Student: The target is a Mur ligase domain-containing protein from Desulfosarcina.

Target sequence: MYLKKYHIHFVGIGGIGMSGIAELLLNLGYRVSGSDVKASDITVNLARLGGIIHIGHRAEQIVDADVVVVSSAIDRQNPEVSAARQAAIPVIPRAEM

Starting antibody Fv: VH: QVQLVQSGAEVKKPGSSVKVSCKASGGTFSNDYISWVRQAPGQGLEWMGWINPSDGATNYAQKFQGRVIITADESSNTAYMELNSLKSEDTAVYYCAKWSIDFDYSGSGQITWFLDIWGQGTMVTVSS VL: DIVLTQTPLSLPVSLGDQASISCRSSQSLLYSNANNNLHWYLQKPGQSPKLLIYKVSNRASGVPDRFSGSGSGTDFTLKISRVEAEDLGVYFCSQAGRLLPTTFGAGTKLELK

Predicted starting complex, target first:
Amino acid sequence: MYLKKYHIHFVGIGGIGMSGIAELLLNLGYRVSGSDVKASDITVNLARLGGIIHIGHRAEQIVDADVVVVSSAIDRQNPEVSAARQAAIPVIPRAEM
Amino acid sequence: QVQLVQSGAEVKKPGSSVKVSCKASGGTFSNDYISWVRQAPGQGLEWMGWINPSDGATNYAQKFQGRVIITADESSNTAYMELNSLKSEDTAVYYCAKWSIDFDYSGSGQITWFLDIWGQGTMVTVSS
Amino acid sequence: DIVLTQTPLSLPVSLGDQASISCRSSQSLLYSNANNNLHWYLQKPGQSPKLLIYKVSNRASGVPDRFSGSGSGTDFTLKISRVEAEDLGVYFCSQAGRLLPTTFGAGTKLELK
Repeated sequence: MYLKKYHIHFVGIGGIGMSGIAELLLNLGYRVSGSDVKASDITVNLARLGGIIHIGHRAEQIVDADVVVVSSAIDRQNPEVSAARQAAIPVIPRAEM
Repeated sequence: QVQLVQSGAEVKKPGSSVKVSCKASGGTFSNDYISWVRQAPGQGLEWMGWINPSDGATNYAQKFQGRVIITADESSNTAYMELNSLKSEDTAVYYCAKWSIDFDYSGSGQITWFLDIWGQGTMVTVSS
Repeated sequence: DIVLTQTPLSLPVSLGDQASISCRSSQSLLYSNANNNLHWYLQKPGQSPKLLIYKVSNRASGVPDRFSGSGSGTDFTLKISRVEAEDLGVYFCSQAGRLLPTTFGAGTKLELK
């Protein structure tokens, strides 16, 4: 029997607060994906831990996410946020975590 | 402490519409998901749909698709549920309820969603 | 679609009795070896539903320890060790699916004999 992993997608995953939570979730066995505008040592480390990391913000990046987490800096017009809304995927701020 | 205060009871004729309001008191709707749930007399609970008031995103139960319109006014901290083409079987108490999320950092790690805060309910009676 | 089946639909008790209510899911609620999406609500006469237990076994704030939840996969149980008058009402199990559609059981009415 295959048990599905809960999938969290982070918009702005390379920020300090976001990346810390993402790393914790990876170690706990969550499926983690995320995006950031630029690569960094943080995003490289998250990929090494098994995170699916995208550079840039594109709508297709939220595929099969169960929840999307955004920082306060993310514009409501962000294509990932818009795609999540259209797909009825819940979007929550990092503070809810 | 946030409370959800709903508009008062309504009596409606078949074929008309009703619009029930749900206002947050002691807080705001910002970043919240609000569901509407109804309960016919002597019956169980039936989920109708939800809204995220911050961006207007909605999701409707298939049974109500095409008849229900859920909206929100973030500036007034109020959500609305409008049900059209009313029938006698739509007679029910209509509740709004706020989602809460619990994040388990210590376990096998699933996000948990539950309806935490419920409004007092609005009785809608549909009769000739 | 997930169906939640509660038994019994009516549970007559005397005050001080132990009570047990069952909720069975048509599909397993296990997610990475955890049952995080099964909840219990109590609706007292004339009131709105209130959260009683979340994540199978976690009591909501202010819920006395005579209430306990247990279960795994498809079979879940709510127990009341000693029924008090304020416990009377209708108990609903609930789950939130992916994308937050909500399913409720039909309810179990806990009432005096």

Tutor: All structures and binding outcomes here are computed predictions, with none measured experimentally.

Student: Numbering each chain sequentially, with H: for heavy, L: for light and no prefix for the target, what does L:Ser32Gly do?

Tutor: This CDR-L1 serine only grazes Leu3, Lys4, Lys5 and Tyr6. The modelled interaction gets weaker, and the mutant has no reliable pose. Glycine may make the loop too flexible.

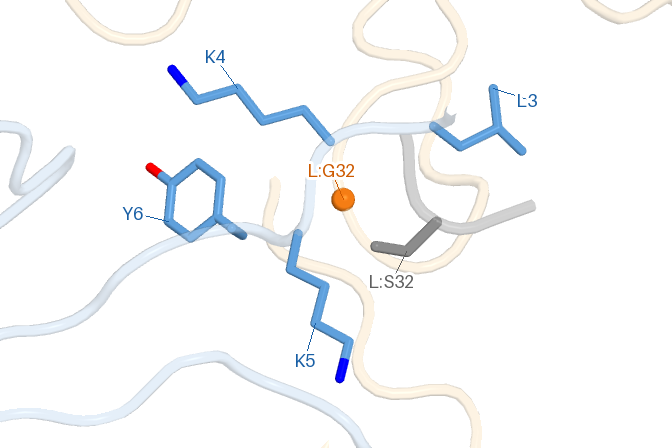
L:Ser32Gly beside Leu3, Lys4, Lys5 and Tyr6, with the old side chain gray, the new orange and the target blue. These views use one predicted model apiece and draw its polar contacts as dashes; a bond that most other predictions lack is treated as absent in the text.

Student: What about H:Asn31Trp with H:Trp113Met?

Tutor: H:Asn31 in CDR-H1 rests on Pro93, and H:Trp113 in CDR-H3 covers Pro90 and Ile92. Together the swaps weaken the modelled interaction, leaving the placement uncertain. Added bulk at one site or a lost ring at the other could be responsible.

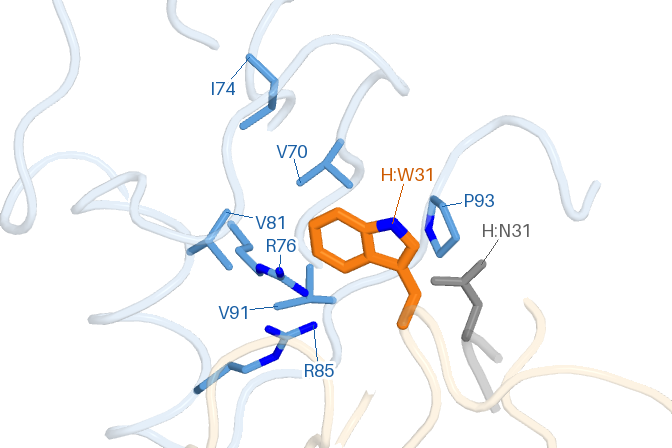
H:Asn31Trp with nearby target residues, including Arg76, Val91 and Pro93.

Student: And H:Tyr33Ile with L:Leu100Ile?

Tutor: Both original residues, in CDR-H1 and CDR-L3, lie against Pro90, and the tyrosine also hydrogen-bonds to the Val91 backbone. The modelled interaction comes out weaker, with no dependable pose. Isoleucine cannot make that bond, though the two swaps' effects can't be separated.

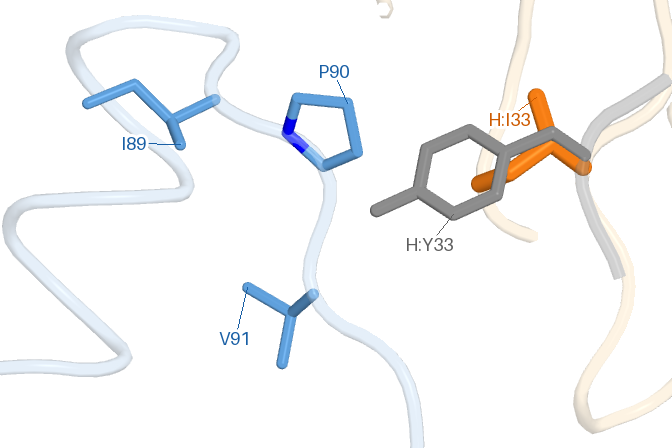
H:Tyr33Ile near Ile89, Pro90 and Val91.

Student: What happens with L:Leu29Arg?

Tutor: This CDR-L1 leucine has no lasting target contact. With arginine, the modelled interaction gets much stronger, making this the best design so far. The arginine lies against Leu3. Nearby, L:Ser32 gains contact with Leu3 and a backbone-to-backbone hydrogen bond with Lys4, while L:Tyr31 settles against Asp66. The gain probably reflects a better-seated loop, since no new salt bridge appears.

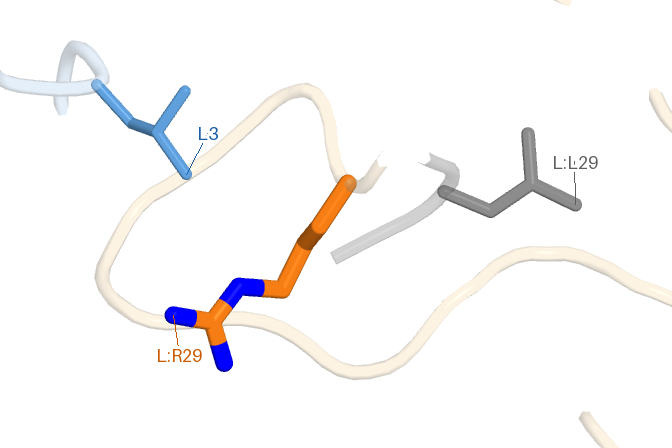
L:Leu29Arg beside Leu3.

Student: On that background, what about H:Thr112Val with L:Pro101Leu?

Tutor: Neither residue, in CDR-H3 and CDR-L3 respectively, touches the target consistently. The modelled interaction strengthens, so both swaps join the best design so far. The new side chains also stay off the target, and H:Asn31 loses Pro93. The contacts don't explain the gain or show which swap matters.

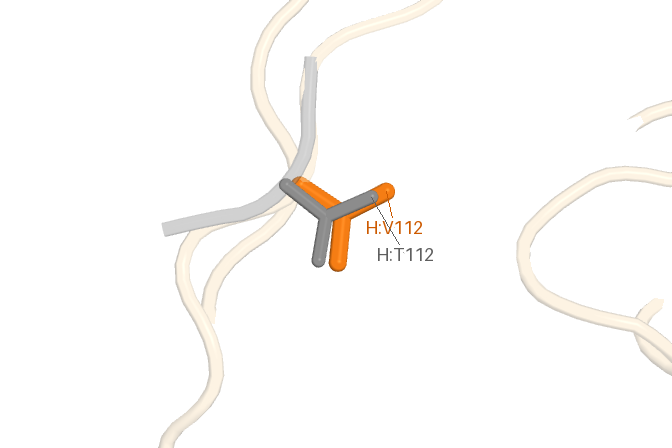
H:Thr112Val, with no target residue close enough to draw.

Student: How does H:Ser54Asp with H:Ile111Gln fare?

Tutor: H:Ser54 in CDR-H2 hydrogen-bonds through its backbone to Arg76, and H:Ile111 in CDR-H3 nestles against Tyr6 and Ile8. The modelled interaction is much weaker, and no trustworthy pose emerges. A polar amide on that hydrophobic patch is a plausible cause, but the aspartate may contribute.

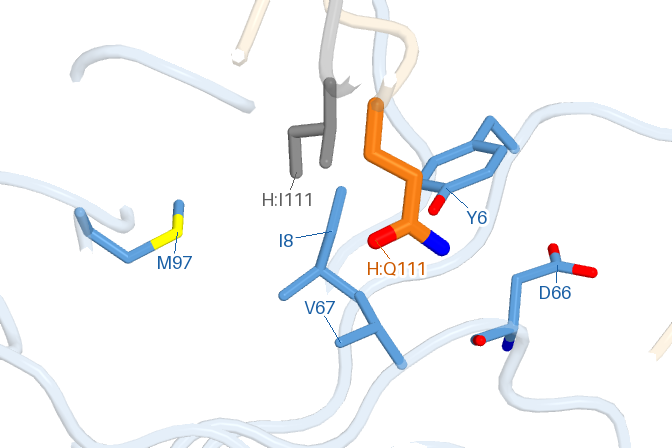
H:Ile111Gln among Tyr6, Ile8, Asp66, Val67 and Met97.

Student: What does L:Asn33Phe do?

Tutor: This CDR-L1 asparagine touches Lys5 and hydrogen-bonds to the backbones of Tyr6 and Gly29. The swap greatly weakens the modelled interaction. Phenylalanine finds no stable contact, and the binder shifts. Some contacts form, such as H:Trp50 with Pro90, but CDR-H3 contacts with Leu24, Tyr6 and Pro90 are lost. The amide's hydrogen bonds likely helped fix the binder's position.

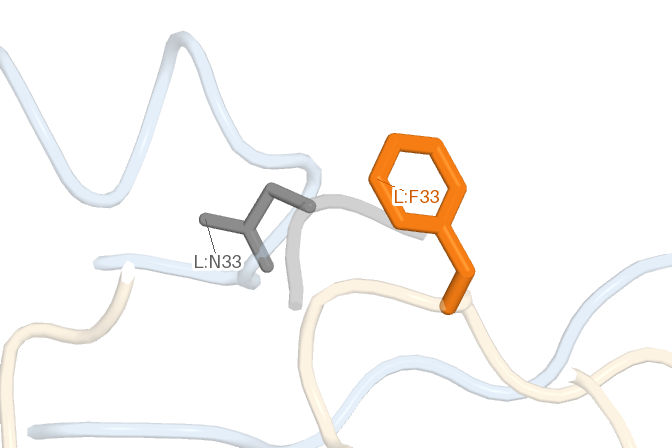
L:Asn33Phe, with the earlier binder overlaid on the mutant's pose and no target residue close enough to draw.

Student: And L:Arg98Ser?

Tutor: This CDR-L3 arginine forms a salt bridge with Asp66 and a hydrogen bond to the Ala65 backbone, though it sits near the like-charged Lys4. The modelled interaction gets far weaker. Serine hardly reaches Asp66, and L:Asn33 loses Lys5. Arginine's reach and charge apparently outweigh any repulsion from the lysine.

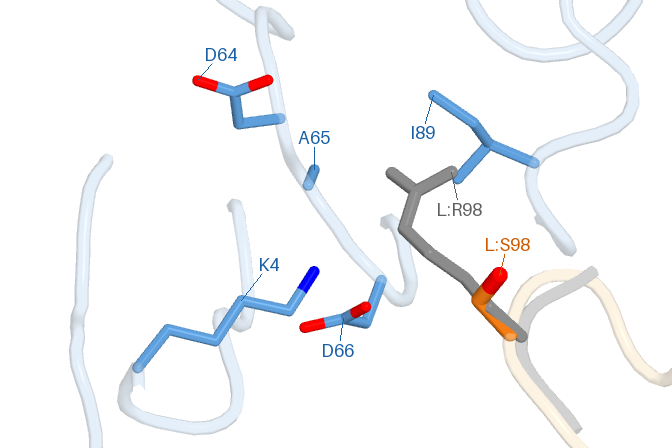
L:Arg98Ser with Lys4, Asp64, Ala65, Asp66 and Ile89.

Student: What about L:Leu99Gly, next door?

Tutor: The leucine leans on Ile89. Without it, the modelled interaction is weaker. Glycine just brushes Ala88 and H:Ile111 loses Ile8, although H:Asn31 regains Pro93 and H:Ile101 reaches Glu96. Lost hydrophobic packing and a looser loop are both plausible reasons.

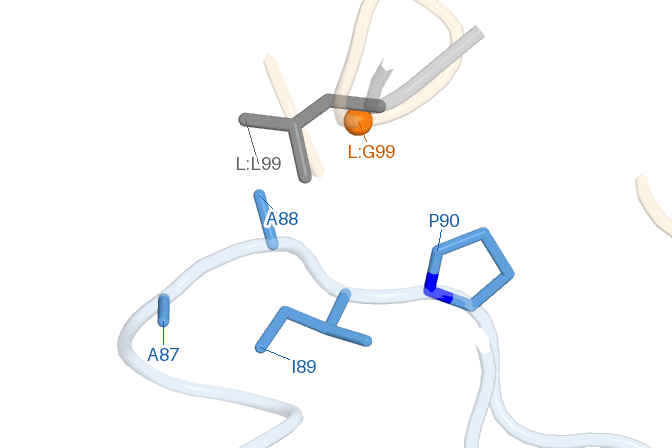
L:Leu99Gly near Ala87, Ala88, Ile89 and Pro90.

Student: What comes of H:Ser54Lys with H:Ile101Tyr?

Tutor: The serine has its backbone bond to Arg76, and H:Ile101 in CDR-H3 sits against Ile92. This mutant's modelled interaction is weaker. Both contacts survive and H:Asn31 regains Pro93, but H:Asp55 loses its salt bridge with Arg85. Lysine may disturb the charge pairing near those arginines, though the tyrosine can't be ruled out.

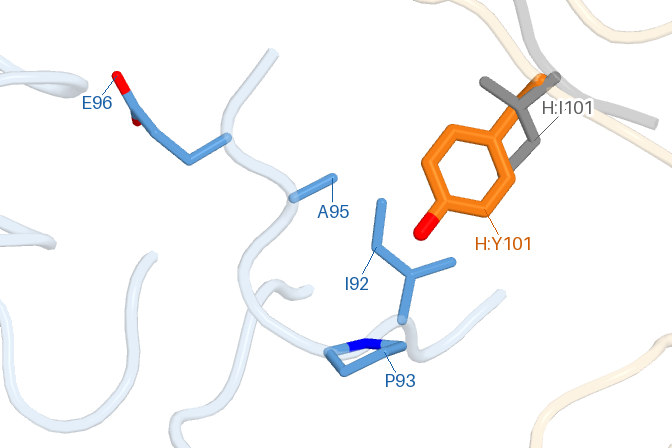
H:Ile101Tyr with Ile92, Pro93, Ala95 and Glu96.

Student: How about H:Tyr33Pro?

Tutor: This is the tyrosine that covers Pro90 and bonds to the Val91 backbone. The modelled interaction weakens sharply, with no convincing pose. Like isoleucine earlier, proline offers neither an aromatic ring nor a hydroxyl, which suggests these matter here. It may also distort the backbone.

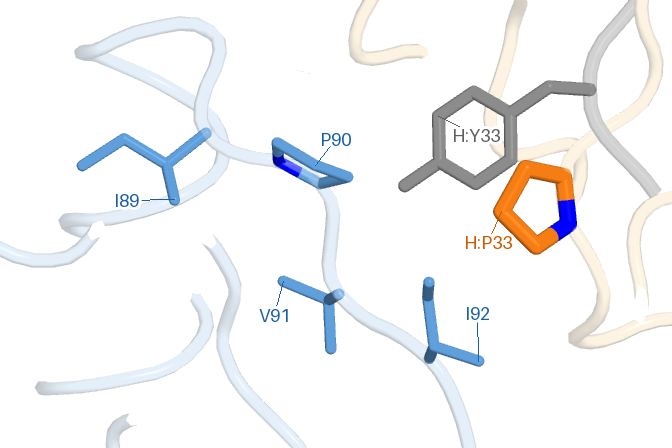
H:Tyr33Pro near Ile89, Pro90, Val91 and Ile92.

Student: And H:Ile111Glu?

Tutor: The isoleucine still rests on Tyr6 and Ile8. Glutamate makes the modelled interaction much weaker and leaves the pose unresolved. Burying a charge there is probably costly. Together with the earlier glutamine mutant, this suggests the patch favors a nonpolar partner.

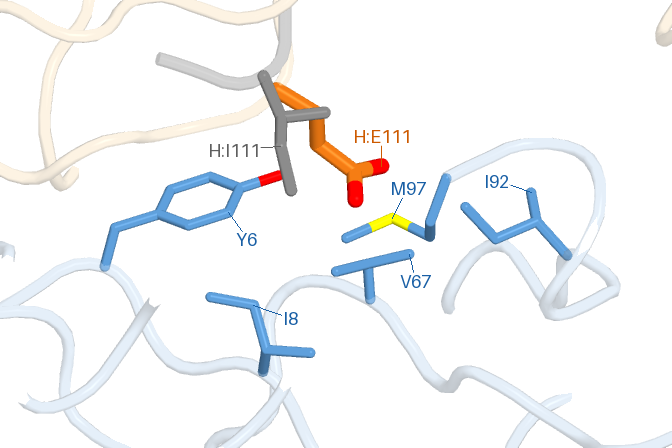
H:Ile111Glu among Tyr6, Ile8, Val67, Ile92 and Met97.

Student: What does H:Trp99Tyr do?

Tutor: This CDR-H3 tryptophan makes no regular contact with the target. The modelled interaction gets stronger, and the mutant becomes the best design so far. Tyrosine stays off the target too, but H:Phe103 gains Tyr30, H:Ile111 trades Ile8 for Val67, and H:Asn31 regains Pro93. Meanwhile L:Ser32 loses Leu3 and L:Asn33 loses Lys5. The smaller ring may let CDR-H3 settle differently.

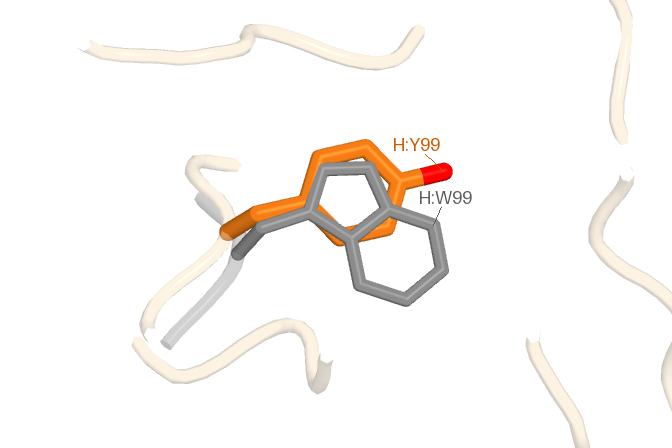
H:Trp99Tyr, with no target residue close enough to draw.

Student: With that carried forward, what about H:Tyr105Thr?

Tutor: This CDR-H3 tyrosine lies on Leu24 and hydrogen-bonds to the Met97 backbone. The result is a much weaker modelled interaction. Threonine holds no contact, probably because it is too short. H:Gln110 gains a backbone bond to Tyr30, but L:Asn33 loses its packing on Tyr6, and H:Asp32 comes near the like-charged Glu96.

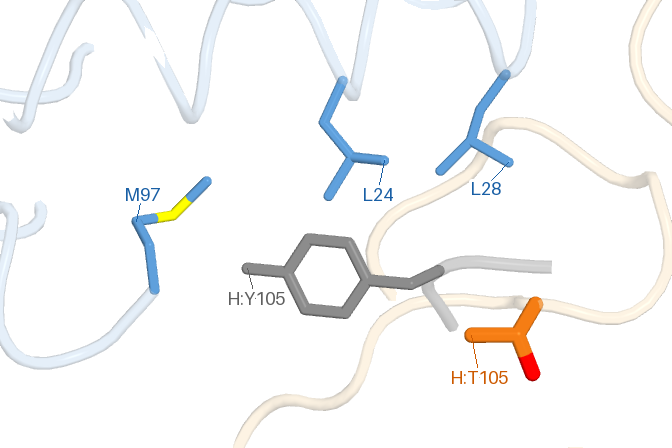
H:Tyr105Thr with Leu24, Leu28 and Met97.

Student: And H:Trp113Leu?

Tutor: The tryptophan spans Pro90 and Ile92. With leucine, the modelled interaction gets far weaker, and the binder can't be placed reliably. Leucine and the earlier methionine are both hydrophobic, so the broad, flat ring seems to be what counts.

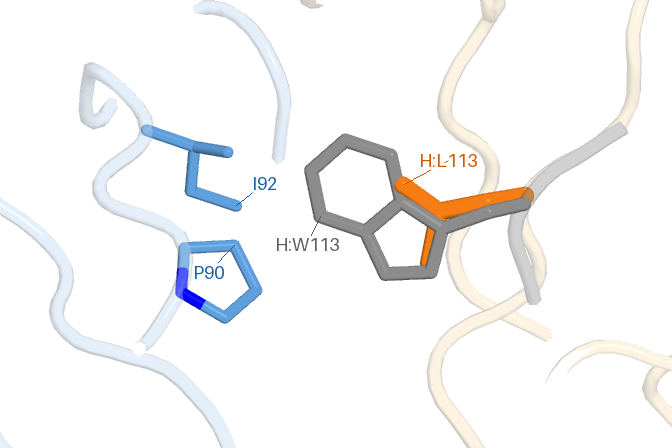
H:Trp113Leu beside Pro90 and Ile92.

Student: Which design is best overall?

Tutor: The one combining L:Leu29Arg, H:Thr112Val, L:Pro101Leu and H:Trp99Tyr. Its modelled interaction is much stronger than the starting design's, and its interface is predicted with confidence.

Final sequence: VH: QVQLVQSGAEVKKPGSSVKVSCKASGGTFSNDYISWVRQAPGQGLEWMGWINPSDGATNYAQKFQGRVIITADESSNTAYMELNSLKSEDTAVYYCAKYSIDFDYSGSGQIVWFLDIWGQGTMVTVSS VL: DIVLTQTPLSLPVSLGDQASISCRSSQSRLYSNANNNLHWYLQKPGQSPKLLIYKVSNRASGVPDRFSGSGSGTDFTLKISRVEAEDLGVYFCSQAGRLLLTTFGAGTKLELK

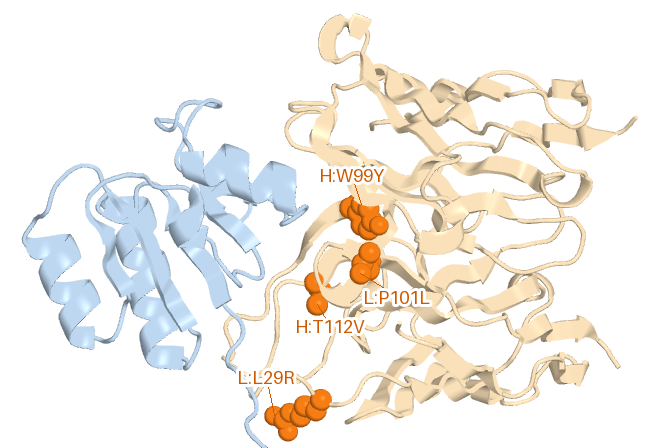
The final complex, with the target pale blue, the binder pale orange and side chains that differ from the start as orange spheres.

Student: So what does this target want from a binder?

Tutor: The predictions favor aromatic and hydrophobic cover over the stretch from Ile89 to Ile92, supplied by H:Tyr33, H:Trp113 and L:Leu99. They favor a nonpolar H:Ile111 against Tyr6, Val67 and Met97, and the long ring of H:Tyr105 on Leu24. Polar anchors complete the interface: L:Arg98 pairs with Asp66, while L:Asn33 and the two tyrosines bond to exposed target backbone. H:Asp55 pairs with Arg85, though it was never swapped itself.

The predicted gains come from positions that had no lasting target contact: arginine at L:29, which now reaches Leu3, tyrosine at H:99, and valine at H:112 together with leucine at L:101. The predictions argue against shrinking the contacting aromatics, putting polar groups at H:111, removing the anchors at L:33 and L:98, or placing glycine at L:32 or L:99.